The starting design is a 120-residue nanobody set against phosphoribosylglycinamide formyltransferase, an enzyme of purine biosynthesis. Its CDR3 lies among several target loops, while CDR2 and the framework cover a neighbouring, largely basic patch. All structures and binding outcomes here are computational predictions, not measurements.

Target sequence: MKKIAVFASGNGSNFQAIVENSHLGYEVDVLICNRPNAYVLERAKNLGINTYVFDHKKYKDRRIYEREIIEFLKDRDIKLIVLAGYMRLFSEVLLEKYDGRIINLHPSLLPDFPGVRAIEDAYNAKAKEMGVTIFYVDSGIDTGDIIVQEGFVYEDESLEDIEVKIHKLEHELYPKTIKAILEDM

Starting nanobody: QVQLVESGGGLVQPGGSLRLSCAASGFTISEATMSWVRQAPGEGFEWVSSIDPDGWKEDGDSAKGRFTTSRDDAKNTLYLQMSNLQPEDTGVYYCATRSEEDDYFSFGSWGQGTQVTVSS

A model of the two together, with the target as the first chain:
């Protein structure tokens, strides 16, 4: 069973979906979280997932904590890093160590609606299609290769209904994409 | 509708100083992590600095010791005080948001940018 590490900073609903779908053929070895009080830590506890918790504000340089994370992971045989609401930029230290093995998710059909309110922005713009993008993280900002996009046609649903549809799509697509990537390794 | 408008760029000699401003509307900047990002001609984007809701600041390598990010919550405005500018600092400077809402990471809204030119 190929192992992944999930990085998160906050609520962690995608982390929970990833763990709950591990029967697809991957193992979530550890949750890495930069906020000691984040709700995702309660999810990890309830799901029985190991955690590595740090406070990025206690470090003068992100390279220092990234080296500590790499040291923690070195004997865990992690094949893929999965970002699920992780709010810190990586330095070259972590990016180079896991080059081509870091993925992230955005709740729009990139390049459309790249903002933090992607779902609301698409709704207010009356976008014809809405959806989700999963992509590789590289040294650029928003320049990583797209792995998969899935969407649906907007049919005048309410914002609340759109949010439910997007979150369902995220929770289905992210675990399937993780499995597919790992199978090609 | 989120809007970010950068200003304060210009032409300056090496060693000079500039203060950039970013006026925000459509959201409260003290509730988001705000960043400065720059792009030199023909280059990718480079993160310059950030300030989080608590006021905690983090600087990129190029900014350490020379640039100071600050925020005026009453004016909903982000600032970048730049000193000892060098030709390598030439580029378009953008302010950008990041939010912890909804488990999504991205640089969200961006302004149109303001040009900083340091001529030798």
């Amino acid at each position: 069973m190929k192992k992944i590490a999930v990085f998160a900073s906050g609520n962690g609903s995608n982390f929970q979906a990833i763990v709950e779908n591990s029967h697809l053929g991957y193992e979530v070895d550890v949750l890495i979280c930069n906020r000691p009080n984040a709700y995702v830590l309660e999810r990890a506890k309830n799901l029985g997932i190991n955690t590595y918790v740090f406070d990025h504000k206690k470090y003068k340089d992100r390279r220092i904590y990234e080296r500590e994370i790499i040291e923690f992971l070195k004997d865990r045989d992690i094949k893929l890093i999965v970002l699920a609401g992780y709010m810190r930029l990586f330095s070259e230290v972590l990016l180079e160590k896991y080059d081509g093995r870091i993925i992230n998710l955005h709740p729009s059909l990139l390049p459309d609606f790249p903002g933090v309110r992607a779902i609301e922005d698409a709704y207010n713009a009356k976008a014809k299609e809405m959806g989700v993008t999963i992509f590789y993280v590289d040294s650029g900002i928003d320049t990583g290769d797209i792995i998969v996009q899935e969407g649906f046609v907007y049919e005048d649903e309410s914002l609340e209904d759109i949010e439910v549809k997007i979150h369902k799509l995220e929770h289905e697509l992210y675990p399937k994409t993780i499995k597919a990537i790992l199978e090609d390794m | 509708q989120v809007q970010l408008v950068e200003s304060g760029g210009g032409l300056v000699q090496p060693g000079g100083s500039l203060r950039l401003s970013c006026a925000a509307s459509g959201f409260t900047i003290s509730e988001a992590t705000m960043s400065w990002v720059r792009q030199a001609p023909g280059e990718g984007f480079e993160w310059v600095s950030s300030i989080d809701p608590d006021g905690w600041k983090e600087d990129g390598d190029s900014a350490k010791g020379r640039f100071t990010t600050s925020r005026d919550d009453a004016k909903n405005t982000l600032y970048l005080q730049m000193s000892n500018l060098q030709p390598e600092d030439t580029g378009v400077y953008y302010c950008a948001t990041r939010s912890e809402e909804d488990d999504y990471f991205s640089f969200g809204s961006w302004g149109q940018g303001t040009q900083v030119t340091v001529s030798s």

Residues are numbered sequentially along each chain, not by an antibody scheme. Binder D52 and D54 form salt bridges with target K57, and binder E58 with target R88. Framework W47 rests on target R62 and L89. In CDR3, Y104 meets target P107 and E170, F105 lies along target Y86 to L89, and F107 touches target L89 and I141. Each round alters the parent, the best design so far.

Round 1 makes the replacements E100G and D103F. Binder E100 pairs with target R35, and D103 hydrogen-bonds to target G12, S13 and G85. Predicted affinity decreases, so the parent stays. No reliable pose emerges, but losing a salt bridge and forcing a ring into a polar site may both cost.

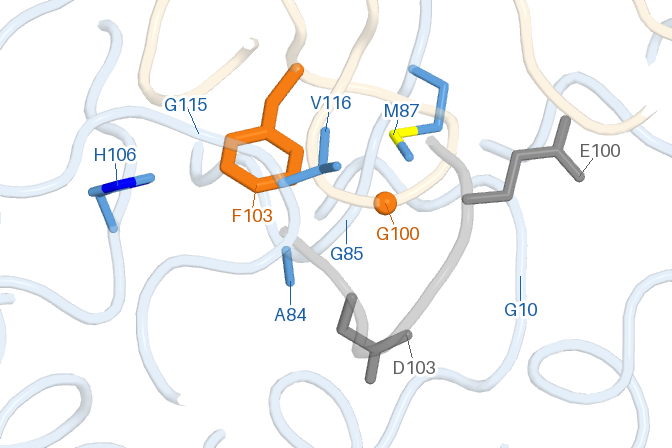
D103F and E100G near target G85, M87 and V116, with old side chains gray, new ones orange and target residues blue. Only one of the repeated predictions is pictured each time, with dashes for its possible hydrogen bonds; the text goes by what most predictions agree on, which may be fewer bonds.

Round 2 combines S99D, at a serine resting on target V116, with D103N, at the aspartate bonded to target S13. The variant is predicted to bind worse and is dropped. Its placement is uncertain, leaving the cost of these modest changes unexplained.

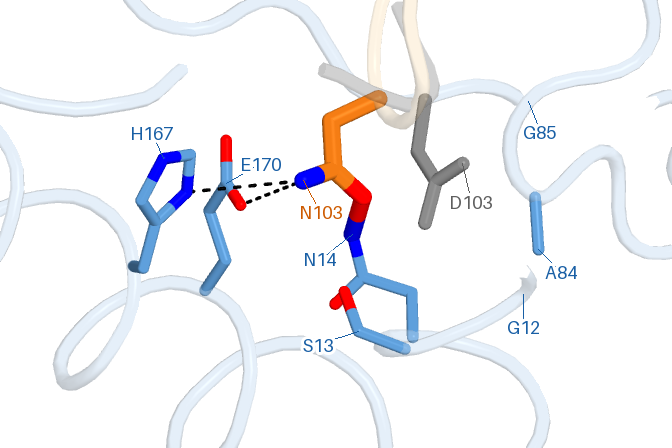
D103N beside target G12, S13 and N14.

Round 3 introduces E58R and G108R. Binder E58 pairs with target R88, while G108 grazes target V116 and G115. Predicted affinity falls below the parent's. The arginines cannot be placed with confidence, though one at position 58 would plausibly repel target R88.

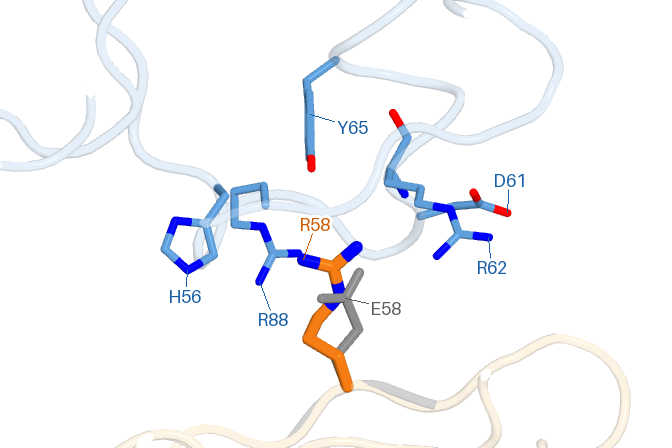
E58R near target R62 and R88.

In round 4, E100Q alters the partner of target R35, and S106R replaces a serine bonded to the backbone of target P114. Binding is predicted to be worse, and neither is kept. The pose is unresolved; the lost charge or the bulk at 106 could be responsible.

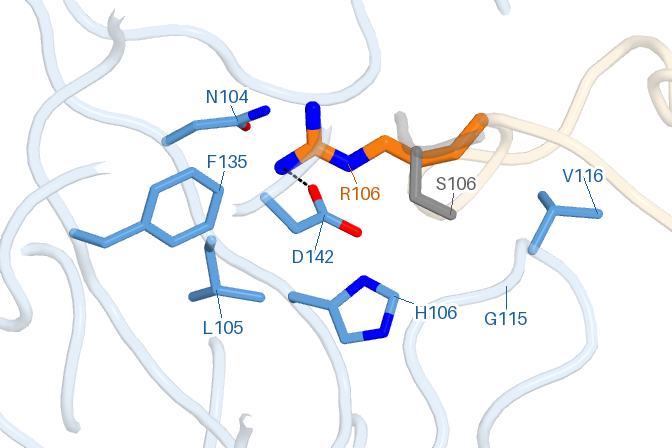
S106R among target H106, V116 and D142.

Round 5 tries W56Y and E58D in CDR2, where W56 lies against target H56 and K57 and E58 reaches target R88. Predicted affinity decreases relative to the parent. Without a dependable structure, one can only suggest that the smaller side chains reach their partners less well.

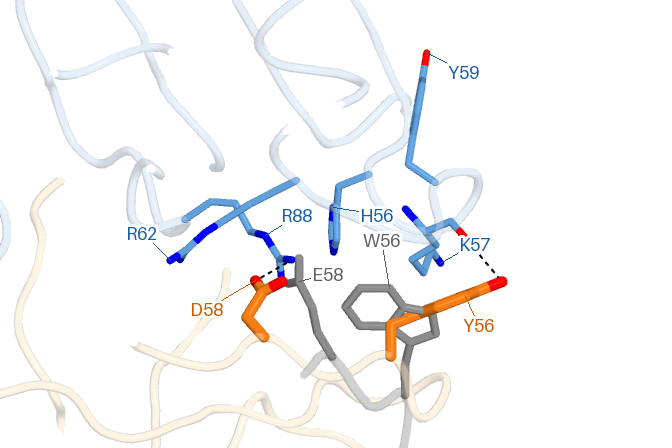
W56Y and E58D with target H56, K57 and R88.

Round 6 pairs T33I, at a CDR1 residue with no consistent target contact, with S106G, at the serine bonded to target P114. The pair is predicted to bind worse and is discarded. No settled pose shows why, or which replacement matters.

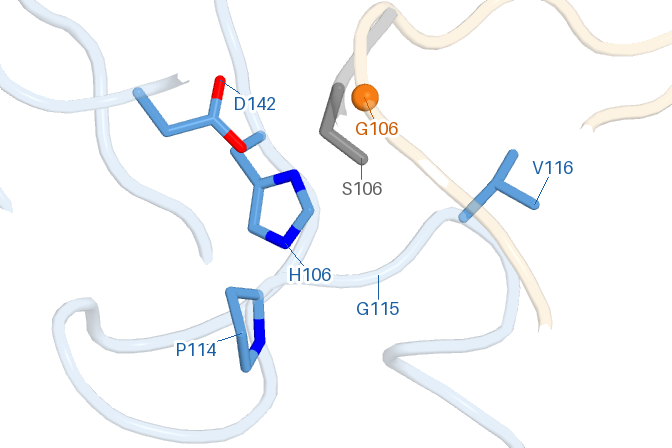
S106G near target P114, G115 and V116.

Round 7 applies W56Y and E58W to the residues that meet target H56, K57 and R88. Predicted affinity decreases, and the starting design remains the parent. The binding geometry is unclear, but a tryptophan cannot supply the salt bridge to target R88, which may contribute.

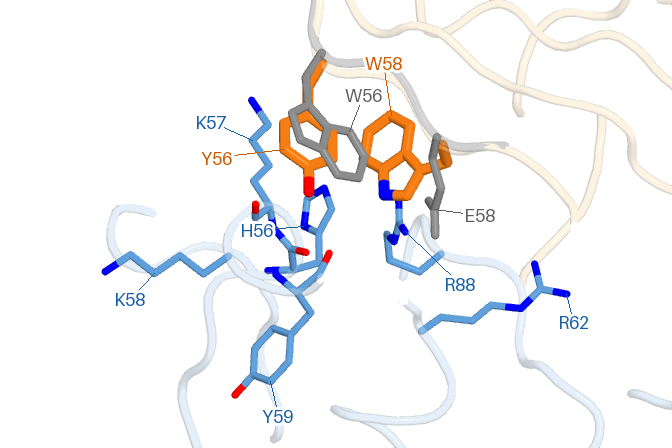
W56Y and E58W near target H56, K57, R62 and R88.

Round 8 makes R98Y and D103N. Binder R98 hydrogen-bonds to the backbone of target M87 and sits near target R88; D103 bonds to target G12, S13 and G85. Predicted affinity increases, and this variant becomes the parent. Y98 only brushes target M87, while N103 bonds to target S13 and the backbone of N14. Relief of repulsion between the two arginines is a plausible reason, especially as D103N also appears in a losing pair, but neither replacement is tested alone.

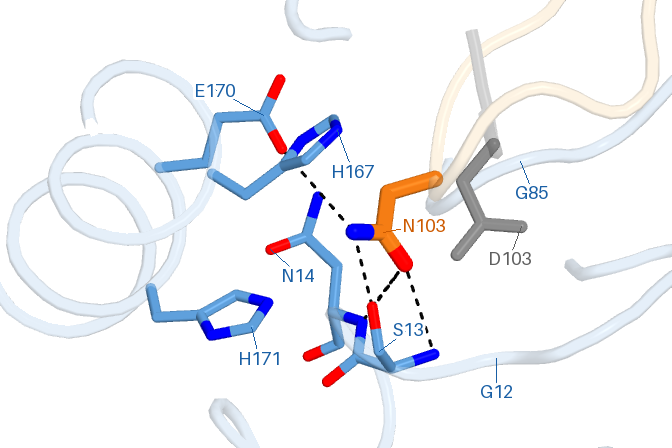
D103N with target S13, N14 and H167.

Round 9 brings F105P and G108S. Binder F105 now rests on target M87 and L89, and G108 skims target V116 and R117. The variant is predicted to bind worse than its parent. Its pose is indeterminate, although proline removes an aromatic surface and may distort CDR3.

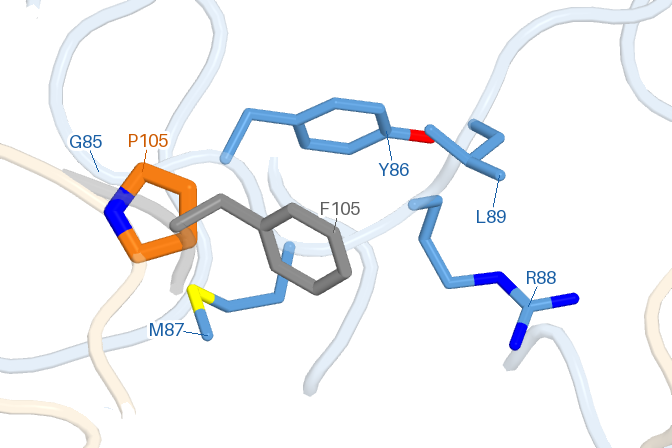
F105P beside target Y86, M87 and L89.

Round 10 introduces S99E and E101Y. Binder S99 scarcely reaches target M87, and E101 has no stable partner. Predicted affinity increases greatly, and both replacements are carried forward. E99 lies against target V116 and forms a salt bridge with R117; Y101 covers the same two target residues and hydrogen-bonds to E120. The pose shifts, bringing binder N103 onto target N11 and binder F105 onto target S9 and G85, away from L89. The pair probably suits this patch by offering an acid to its arginine and a hydrogen-bond donor to its glutamate.

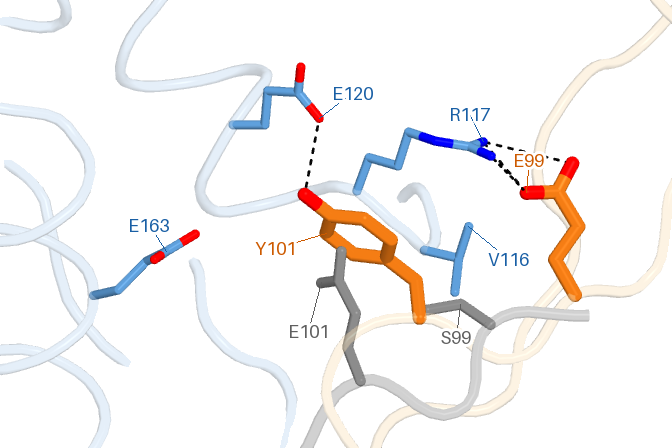
S99E and E101Y with target V116, R117 and E120.

Round 11 tests D52S and G108F. Binder D52 pairs with target K57, and G108 lightly touches target V116. Predicted affinity drops sharply, so the parent stands. With no trustworthy pose, the lost salt bridge and crowding at 108 are both candidates.

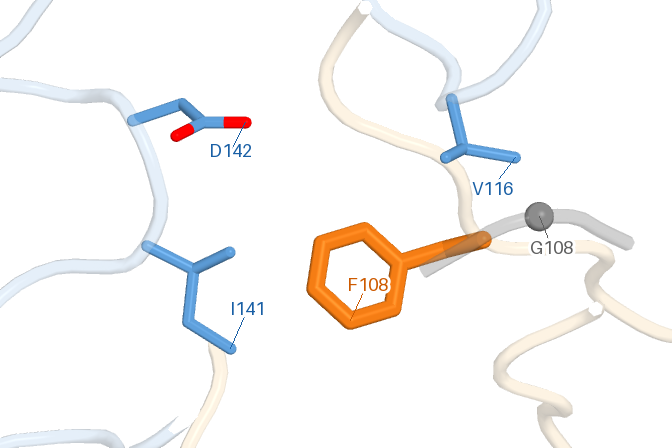
G108F near target V116, I141 and D142.

Round 12 restores an aspartate with N103D and adds S106G. Binder N103 touches target N11 and bonds to S13, while S106 now leans on target V116. This design is predicted to bind better and becomes the parent. D103 hydrogen-bonds to both target N11 and S13 and contacts H167. G106 hardly meets target V116, and binder Y104 gains contact with target I119. Glycine may let the loop settle as aspartate adds a bond. S106G also belongs to the losing pair of round 6, so its effect may depend on context.

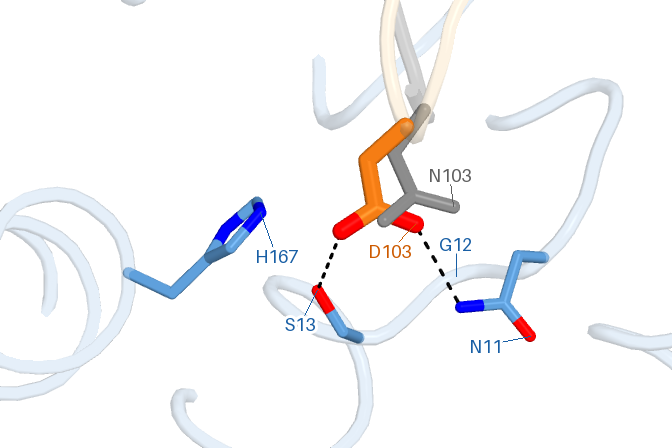
N103D with target N11, S13 and H167.

Round 13 makes Y104N and F105L. Binder Y104 sits against target P107, I119, H167 and E170, hydrogen-bonding to the latter two, and F105 covers target S9, G10, G85 and M87. The variant is predicted to bind far worse and is set aside. N104 retains only target P107, L105 only target M87, and binder D103 loses target H167. The smaller side chains apparently cannot fill the space the rings occupy.

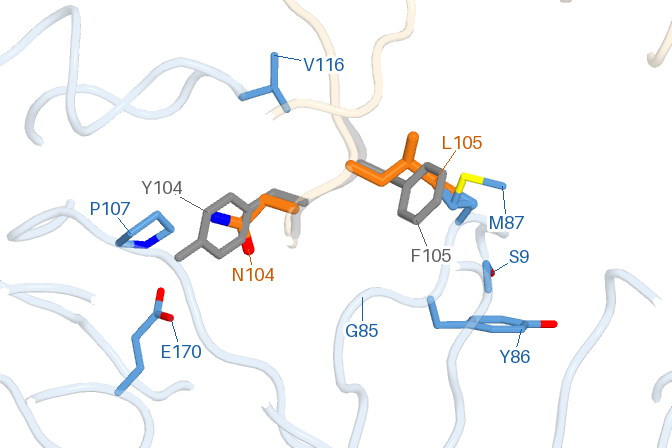
Y104N and F105L among target S9, M87, P107 and E170.

Round 14 combines E58W and F107M. Binder E58 now bridges target R62 and R88; F107 touches target I141 and shares a backbone hydrogen bond with target V116. Predicted affinity decreases, leaving the parent in place. M107 keeps both contacts, while W58 meets target R62, L89 and S139 and bonds to the backbone of F90. The nanobody shifts, drawing its W47 off target R62 and L89 toward G140 and parting its D52 from target K57. The new packing seemingly fails to repay the lost salt bridges.

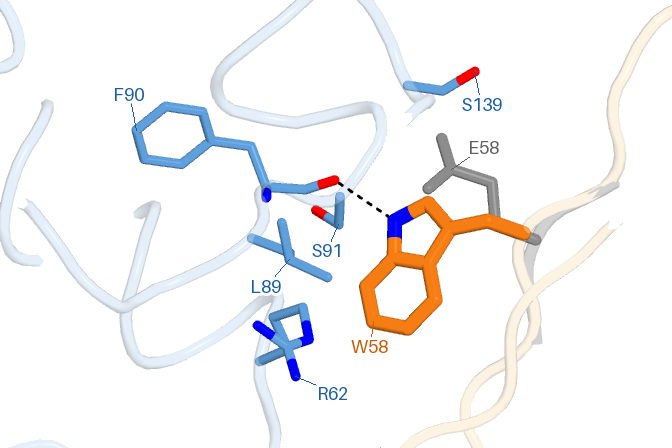
E58W with target R62, L89, F90 and S139.

Round 15 tries E58Y, at the partner of target R62 and R88, and G106Y, at a glycine just within reach of target V116. A large decrease in predicted affinity follows, and the parent is retained. No firm pose results; loss of the acid and crowding at 106 are both plausible causes.

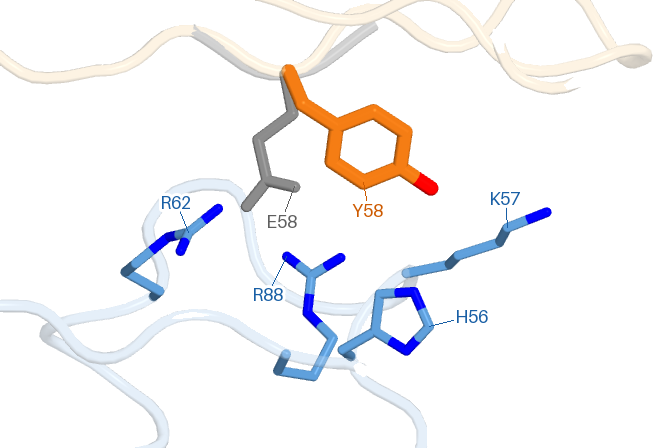
E58Y near target K57, R62 and R88.

Round 16 joins D52K to G106Y, changing the aspartate paired with target K57 and the glycine grazing target V116. Binding is predicted to be far worse than the parent's. The arrangement is uncertain, but lysine would likely repel target K57, and tyrosine may not fit at 106.

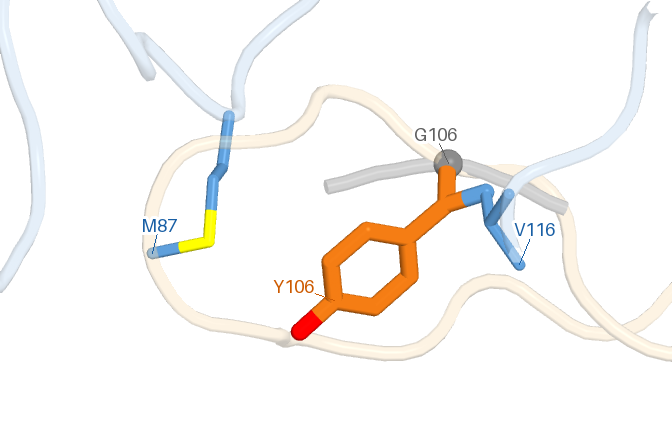
G106Y near target M87 and V116.

The best design overall comes from round 12. It carries R98Y, S99E, E101Y and S106G, with D103 restored, and is predicted to bind far better than the start, through a confidently modelled interface.

Final nanobody: QVQLVESGGGLVQPGGSLRLSCAASGFTISEATMSWVRQAPGEGFEWVSSIDPDGWKEDGDSAKGRFTTSRDDAKNTLYLQMSNLQPEDTGVYYCATYEEYDDYFGFGSWGQGTQVTVSS

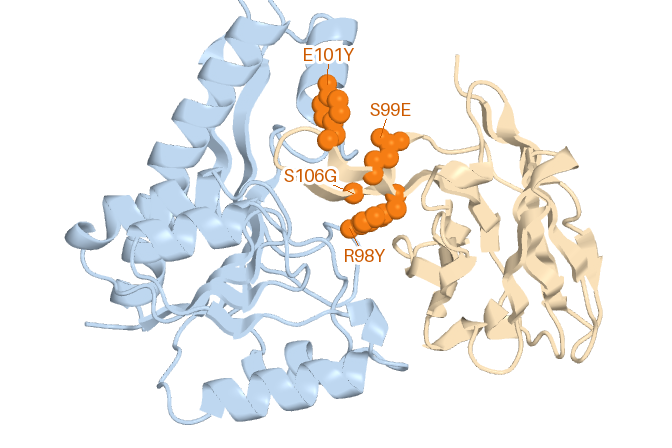
The final complex, with the target pale blue, the binder pale orange and side chains that differ from the start as orange spheres.

The predictions favor a binder that meets this target's basic residues with acids: D52 and D54 for target K57, E58 for target R62 and R88, E99 for target R117 and E100 for target R35. Aromatic side chains supply much of the packing, with W47 on target R62 and L89, W56 on target H56 and K57, and F105 on target S9, G10, G85 and M87. Tyrosine suits sites offering both packing and a hydrogen bond: Y98 at target M87, Y101 at target V116, R117 and E120, and Y104 at target H167 and E170. Binder position 103 fares best as a small polar residue beside target N11 and S13, and the best design has glycine at 106 and 108. Although every replacement is tested in a pair, the predictions argue against removing or reversing the CDR2 acids, placing positive charge near target R88, shrinking the rings at 104 and 105, or adding bulk at 106 and 108.